# Substitutions in a minibinder against a 2'-5' RNA ligase

The site on the 2'-5' RNA ligase from Candidatus Roizmanbacteria posed a mixed chemical problem. Aromatic and aliphatic side chains lay among histidines, charged residues and exposed backbone, so a binder had to cover nonpolar surface without stranding polar groups. All structures and binding effects below were computed, and however plausible, none was measured.

Target sequence: MEAAFVILLNSDLYNYVRRLQTDICKLSGAKETLKIEPHITLKYAFNVKNIKTVEKYFDEIAKTTRPFKIEINGINLFPTQVFFVDVTKNQALTNFHLKVLRDLKEKFSVKPSEFEGKTFHFHITLAYKDIVEGAFQKIKKYLQNKKPKFRFTVKQLGLYLRLNPEENWFLYKISEAGHLKGD

Starting 67-residue minibinder, the first working design: FKVYSTKPMEKSKRILEVLRKIEREFRREMRKLEKKYGKKNKILQEIKREFYRVLNRPLDPVYSHFQ

Predicted structure:
């Protein structure tokens, strides 16, 4: 069983990203991103022995994290044929990621992935993995003039689970940031 | 577009490039065989299935970390 932590998007940003992902599917056949809701990854997938202890930790980090603002600006690439909506570098977001890495190492013996740490690049994936030959250039042409710019407050965290590598990820729990009493 | 890269990503890029090259050569040869023996030939269909099953194992580390 695997878990991942995400930051959930407000409606405006969610709708913008999903529209682009849907258009990319229509023009290119690339559809891997449609298996999961638009999101910003906070913690990459890690192995879970006991979901109840991870769920308790997830709720705790949501309650102890105060809402903070982040900026979304532009569309860029990773060299592995990944298109994404870019998240402007933000120290509060980086510190949150690093705290989660430390806590999971200490409490659950989880090692960070090789992409995680101080230089972790936050993003919202638009297309990856199932980009067939020829589709990369079609997607690039479609996206080249898109210049999204958003500000939103990090308010909701998501806990995703995958029971087996053969199965799809599903959103198991949503927790509100900074809410210790009835919100 | 900017391309944001790290050392681990450059390693993953190199692996992907090798696998894409292998896939292109396989597809070229398979097209020749399909012209000769037919696209619905059962042996050719099985060879394609097994090739992609083996090829996709190295791609798991490239994309297995969650979107």
């Amino acid at each position: 069983m695997e878990a991942a932590f995400v930051i959930l998007l407000n409606s405006d940003l969610y709708n913008y990203v999903r529209r682009l992902q849907t258009d990319i599917c229509k023009l290119s056949g690339a559809k891997e991103t449609l298996k999961i809701e638009p999101h910003i990854t906070l913690k990459y997938a890690f192995n879970v022995k006991n979901i109840k202890t991870v769920e308790k930790y997830f709720d705790e980090i949501a309650k102890t994290t105060r809402p903070f603002k982040i900026e979304i600006n532009g569309i860029n690439l990773f060299p592995t044929q990944v298109f994404f909506v870019d998240v402007t570098k933000n120290q509060a977001l980086t510190n949150f990621h690093l705290k989660v890495l430390r806590d999971l190492k200490e409490k659950f013996s989880v090692k960070p992935s090789e992409f995680e740490g101080k230089t972790f690049h936050f993003h919202i994936t638009l297309a990856y993995k199932d980009i067939v030959e020829g589709a990369f250039q079609k997607i690039k042409k479609y996206l080249q003039n898109k210049k999204p710019k958003f500000r939103f407050t990090v308010k909701q965290l998501g806990l995703y689970l995958r029971l087996n590598p053969e199965e799809n990820w599903f959103l198991y729990k949503i927790s509100e940031a900074g809410h210790l009493k009835g919100d | 577009f900017k391309v944001y890269s790290t050392k681990p990503m450059e390693k993953s890029k190199r692996i992907l490039e090798v696998l894409r090259k292998i896939e292109r050569e396989f597809r070229r040869e398979m097209r020749k065989l399909e012209k000769k023996y037919g696209k619905k030939n059962k042996i050719l269909q099985e060879i394609k299935r097994e090739f992609y099953r083996v090829l996709n194992r190295p791609l798991d580390p490239v994309y297995s970390h969650f979107q």

## F to N at position 1, K to S at position 2

The binder's terminal F1 lay against target I75, L77, K140, L143 and Q144, while its strand residue K2 made backbone hydrogen bonds to N76 and L77. The predicted outcome was a loss of affinity. The mutant could not be placed reliably and was dropped. Lost nonpolar contact at position 1 was a plausible cause.

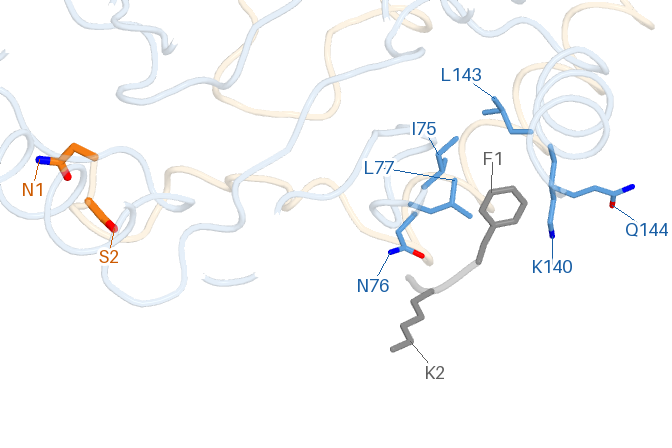
F to N at position 1 and K to S at position 2, on the earlier pose near target I75, N76 and L77 (old side chains gray, new orange, target blue). Each close-up shows one of several predicted models, with close polar atoms joined by dashes; the text counts only contacts that most of the models share.

## F to R at position 66, Q to E at position 67

Binder F66, ending the second helix, occupied a target pocket including A4, V6, I36, H39, Y160 and W169. Binder Q67 touched target Y128 and hydrogen-bonded through its backbone to T125. What followed was impaired predicted binding. No dependable pose emerged, perhaps because a largely nonpolar pocket accommodated charge poorly.

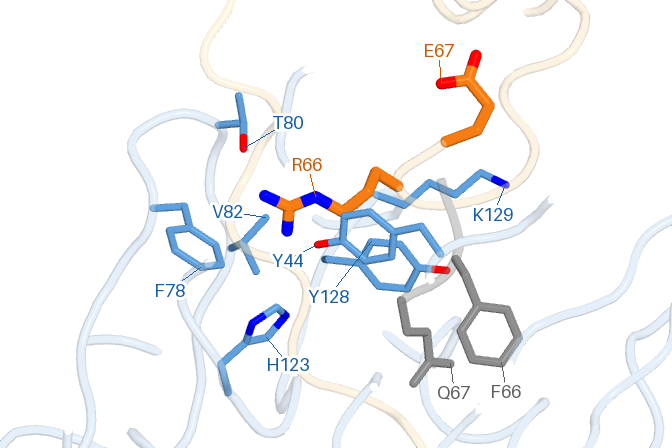
F to R at position 66 and Q to E at position 67, on the earlier pose near target F78, H123 and Y128.

## E to R at position 10

E10, in the binder's first helix, only grazed target P79. With its charge reversed, affinity was predicted to decrease. Placement became uncertain, which so marginal a contact did not explain.

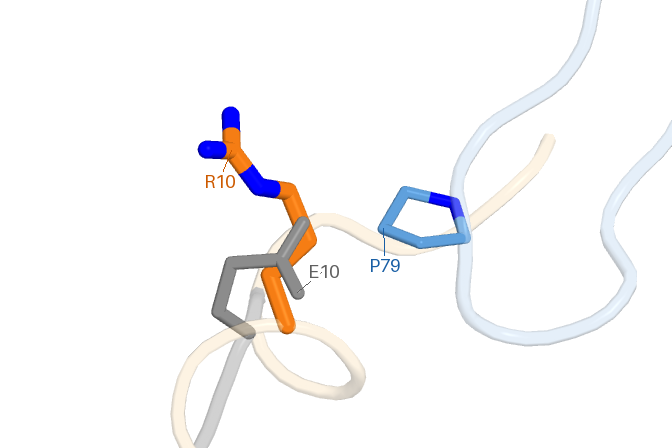
E to R at position 10, on the earlier pose beside target P79.

## S to L at position 5, Q to S at position 67

Binder loop residue S5 rested on target P79, and Q67 met target T125 and Y128. Binding was expected to be weaker than the working design's. The mutant had no reliable pose. Crowding by leucine or the shorter reach of serine could have contributed.

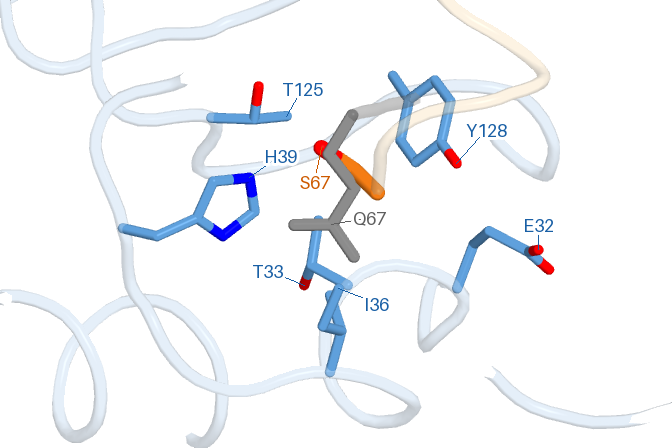
Q to S at position 67, with target H39, T125 and Y128.

## E to D at position 10, Q to E at position 67

This mutant shortened binder E10, at the fringe of target P79, and charged position 67, beside target Y128. The modelled complex was likely looser, and its geometry was unresolved. Every replacement of Q67 had fared poorly, but none was tested alone. The starting sequence remained the working design.

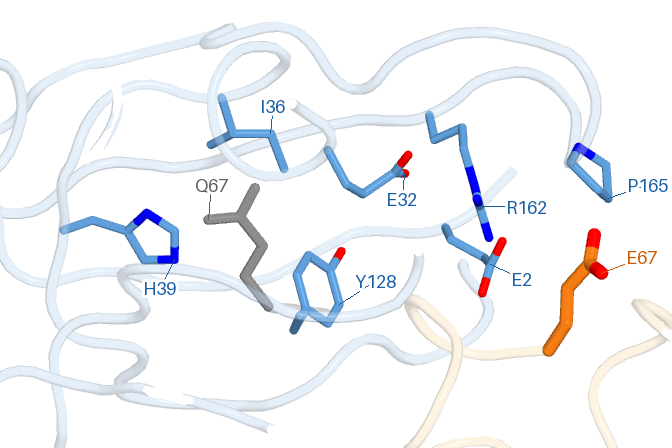
Q to E at position 67, on the earlier pose near target H39, Y128 and R162.

## S to A at position 12, F to I at position 66

S12, in the binder's first helix, brushed target T80 and F115, while F66 sat in its nonpolar pocket. Predicted affinity increased, and the mutant became the working design. A12 only skimmed target T80, and I66 retained target A4, I36, H39, Y160 and W169 while losing V6 and T41. These contacts did not explain the gain, although alanine may have steadied the helix.

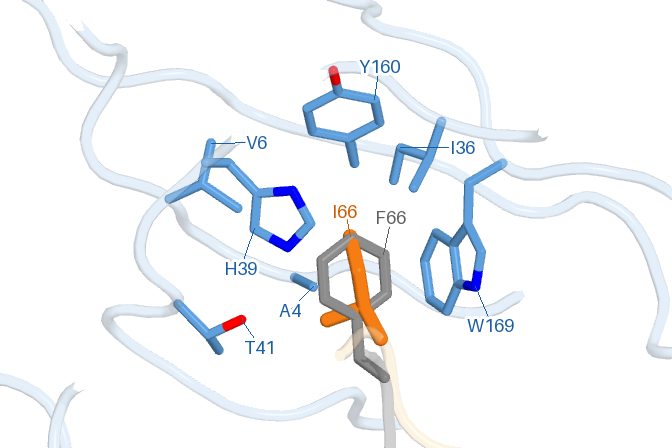
F to I at position 66, among target I36, H39, Y160 and W169.

## I to E at position 15, I to F at position 66

I15, in the binder's first helix, had no lasting target contact, and I66 held the pocket. The prediction was essentially no change in affinity, so the working design stood. E15 also lacked a steady partner, while F66 regained target V6 and made a backbone hydrogen bond to T41. The pocket seemed to accept either hydrophobic residue, unless the substitutions offset each other.

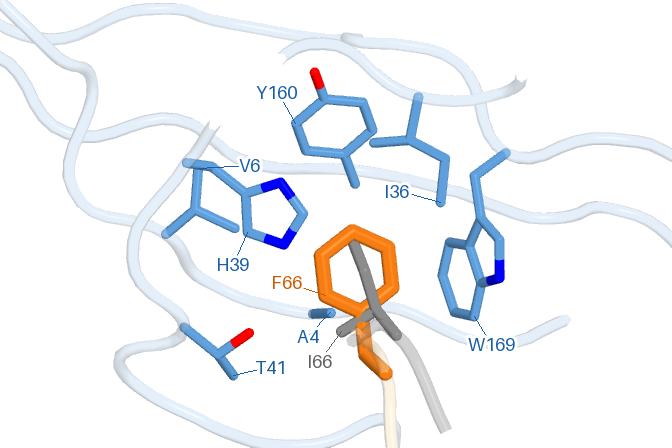
I to F at position 66, with target V6, H39, T41 and W169.

## S to P at position 5, K to A at position 13, R to S at position 24

Binder S5 and K13 both touched target P79, and R24, farther along the first helix, formed a salt bridge with target E133. Severe impairment of computed binding followed. No trustworthy pose remained. Proline may have distorted the loop, while the other substitutions removed long, positively charged contact residues.

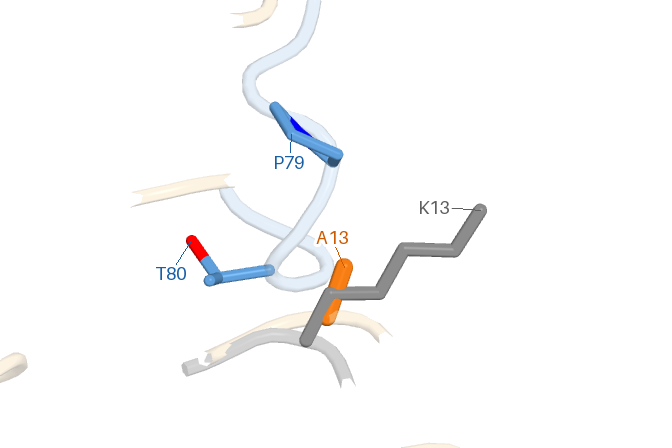
K to A at position 13, beside target P79 and T80.

## F to M at position 1, S to I at position 64, I to F at position 66

Binder F1 covered the target patch around I75. In the second helix, S64 made a backbone hydrogen bond to target R162, and I66 lay by target I36 and W169. Affinity was predicted to rise, and all three substitutions were carried forward.

M1 met target I75, F83, K140 and Q144, and I64 met target A45. F66 now sat elsewhere, among target F78, T80, V82 and F115, with a backbone hydrogen bond to T125. Binder Q67 exchanged a hydrogen bond to target H123 for one to Y128, and binder Y4 lost its bond to target D86. The rearranged C-terminal end may have fitted better, but no substitution could be credited alone.

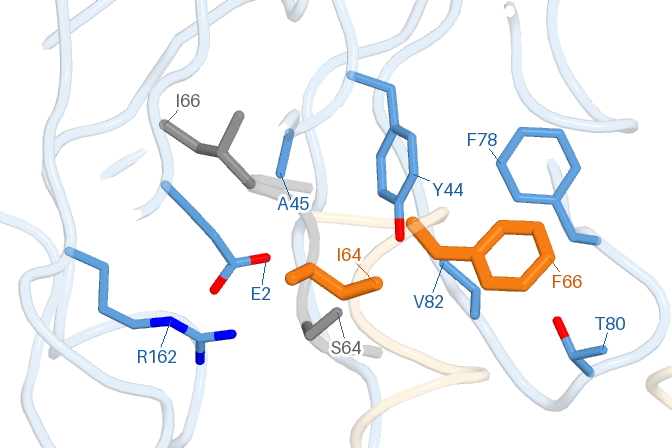
I to F at position 66 and S to I at position 64, with the old binder laid onto the new pose near target A45, F78 and V82.

## M to D at position 1

Binder M1 lay against target I75, F83, K140 and Q144. Binding was expected to be far weaker than the working design's. The mutant could not be positioned with confidence. This single substitution suggested that the patch needed nonpolar bulk, which a short carboxylate could not supply even with a lysine nearby.

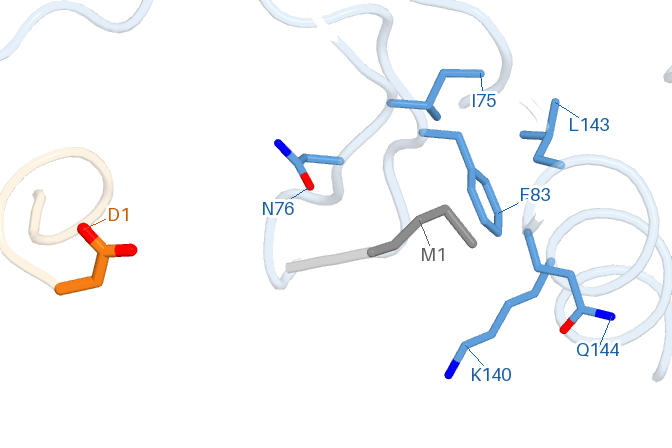
M to D at position 1, on the earlier pose near target I75, F83 and K140.

## M to S at position 1, Y to G at position 63

Binder M1 occupied the same patch, and Y63, in the second helix, leaned on target Y128 and K129. The modelled complex was likely much looser, with no settled arrangement. Both substitutions removed contact surface, and glycine may also have destabilized the helix.

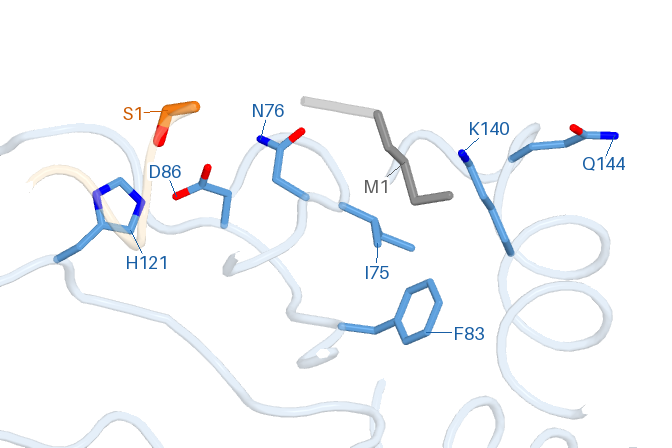
M to S at position 1, on the earlier pose near target I75, F83 and Q144.

## K to E at position 2, P to L at position 8, K to L at position 11

The backbone of binder K2 bonded to target N76 and L77. In the first helix, P8 touched target E114 and F115, and K11 formed a salt bridge with E114. Predicted affinity decreased sharply, and no reliable pose was found. Losing the salt bridge or reshaping the start of the helix could have contributed.

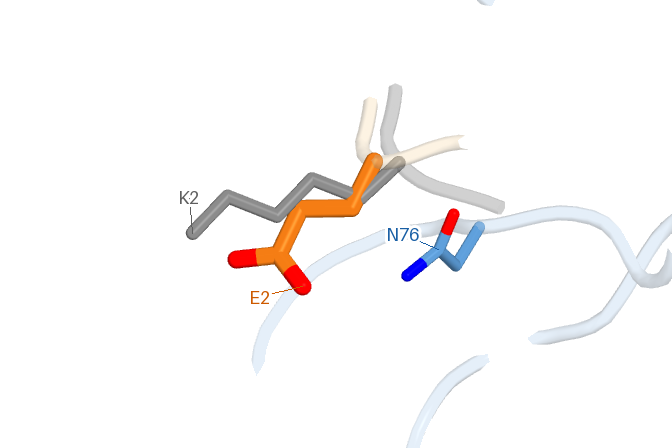
K to E at position 2, beside target N76.

## P to K at position 61

P61 sat in the binder's second helix without persistent target contact. The predicted outcome was a large gain of affinity, and the mutant became the working design. K61 had no steady partner either. Elsewhere, binder E10 settled against target P79 and binder N56 hydrogen-bonded to target K129, while Q67 lost its backbone bond to target T125. Proline lacks an amide hydrogen, so its removal may have helped indirectly by regularizing the helix.

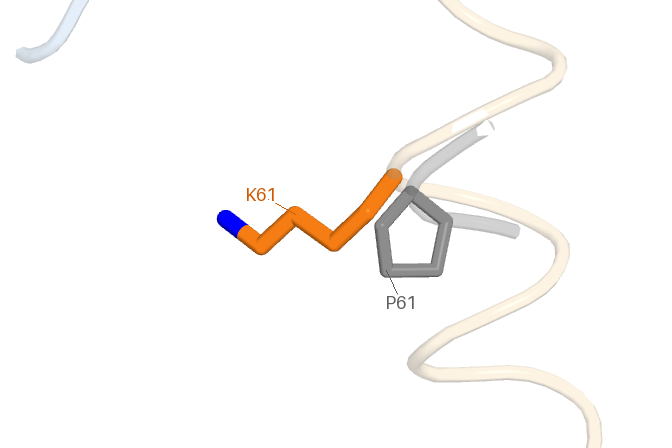
P to K at position 61, with no target residue near enough to draw.

## M to I at position 1, L to I at position 16, L to F at position 59

Binder M1 now contacted target I75, N76, F83, K140, L143 and Q144. On the binder's helices, L16 touched target T80 and L59 grazed target K129. Predicted binding was greatly impaired, and the mutant was dropped. I1 reached only target N76, L77 and L143, I16 kept T80, and F59 made no steady contact. Binder N56 and D60 lost their links to target K129 and R162, respectively. Branched isoleucine may have lacked methionine's reach, though its effect was not isolated.

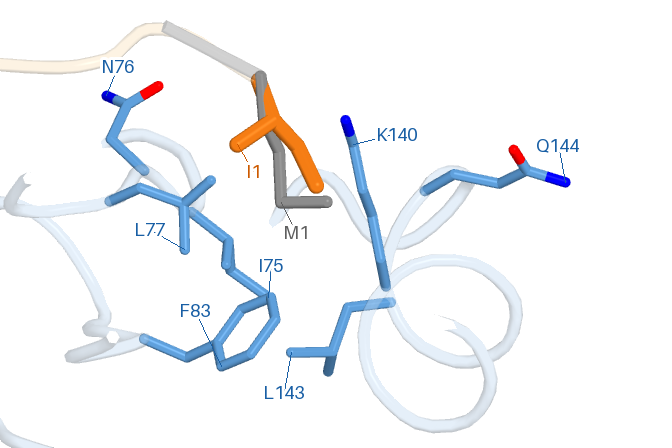
M to I at position 1, with target I75, N76, L77 and L143.

## N to D at position 56, P to E at position 58

In the binder's second helix, N56 hydrogen-bonded to target K129, and P58 had no stable partner. Affinity was predicted to increase, and both substitutions were kept. D56 formed a salt bridge with K129, binder L59 closed against that lysine, and E58 stayed free. Charge pairing, removal of another helical proline, or both could have helped.

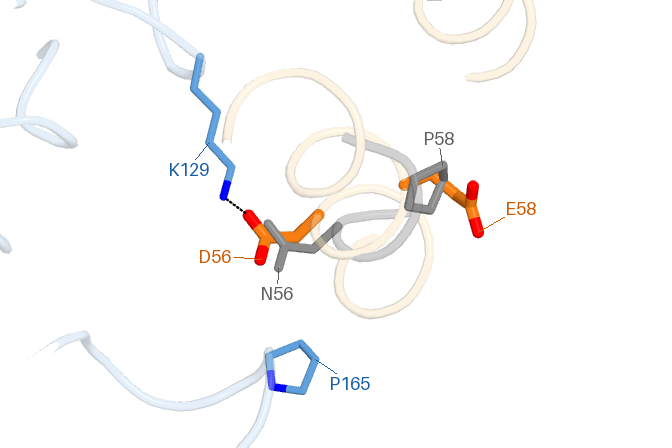
N to D at position 56 and P to E at position 58, with target K129 and P165.

## The final design and what the target favored

This last working design was the best overall, with predicted binding far better than the start's.

Final sequence: MKVYSTKPMEKAKRILEVLRKIEREFRREMRKLEKKYGKKNKILQEIKREFYRVLDRELDKVYIHFQ

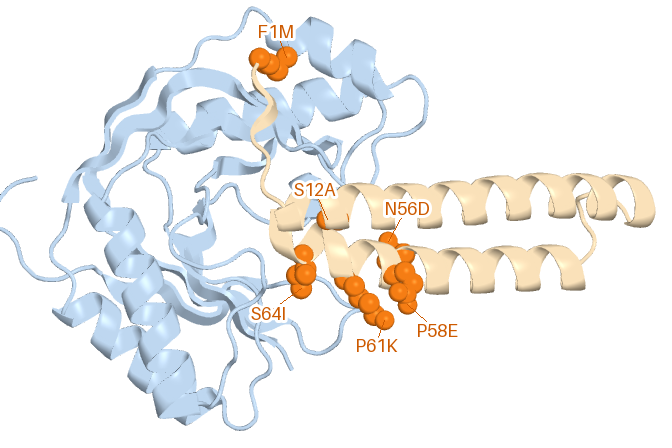
The final complex, with the target pale blue, the binder pale orange and side chains differing from the start as orange spheres.

The predictions favored a binder anchored at both ends. Position 1 suited a long or aromatic nonpolar side chain, methionine in the best design. Binder residues 2 to 4 paired with the target strand at L77, with aromatic Y4 against target F78 and F84. Nonpolar P8, M9, A12 and L16 covered the target surface around P79, T80 and F115.

At the other end, the favored binder carried aromatics at 63 and 66, an aliphatic residue at 64 and a hydrogen-bonding glutamine at 67. Its acidic D56 and D60 paired with target K129, D60 also with R162, and its basic R53 with target E166. The predictions argued against short polar or acidic residues at position 1, arginine at 10 and proline at 61. Less certainly, because those substitutions came in groups, they disfavored charge at 66 or 67, glycine at 63 and removal of the first helix's basic contact residues.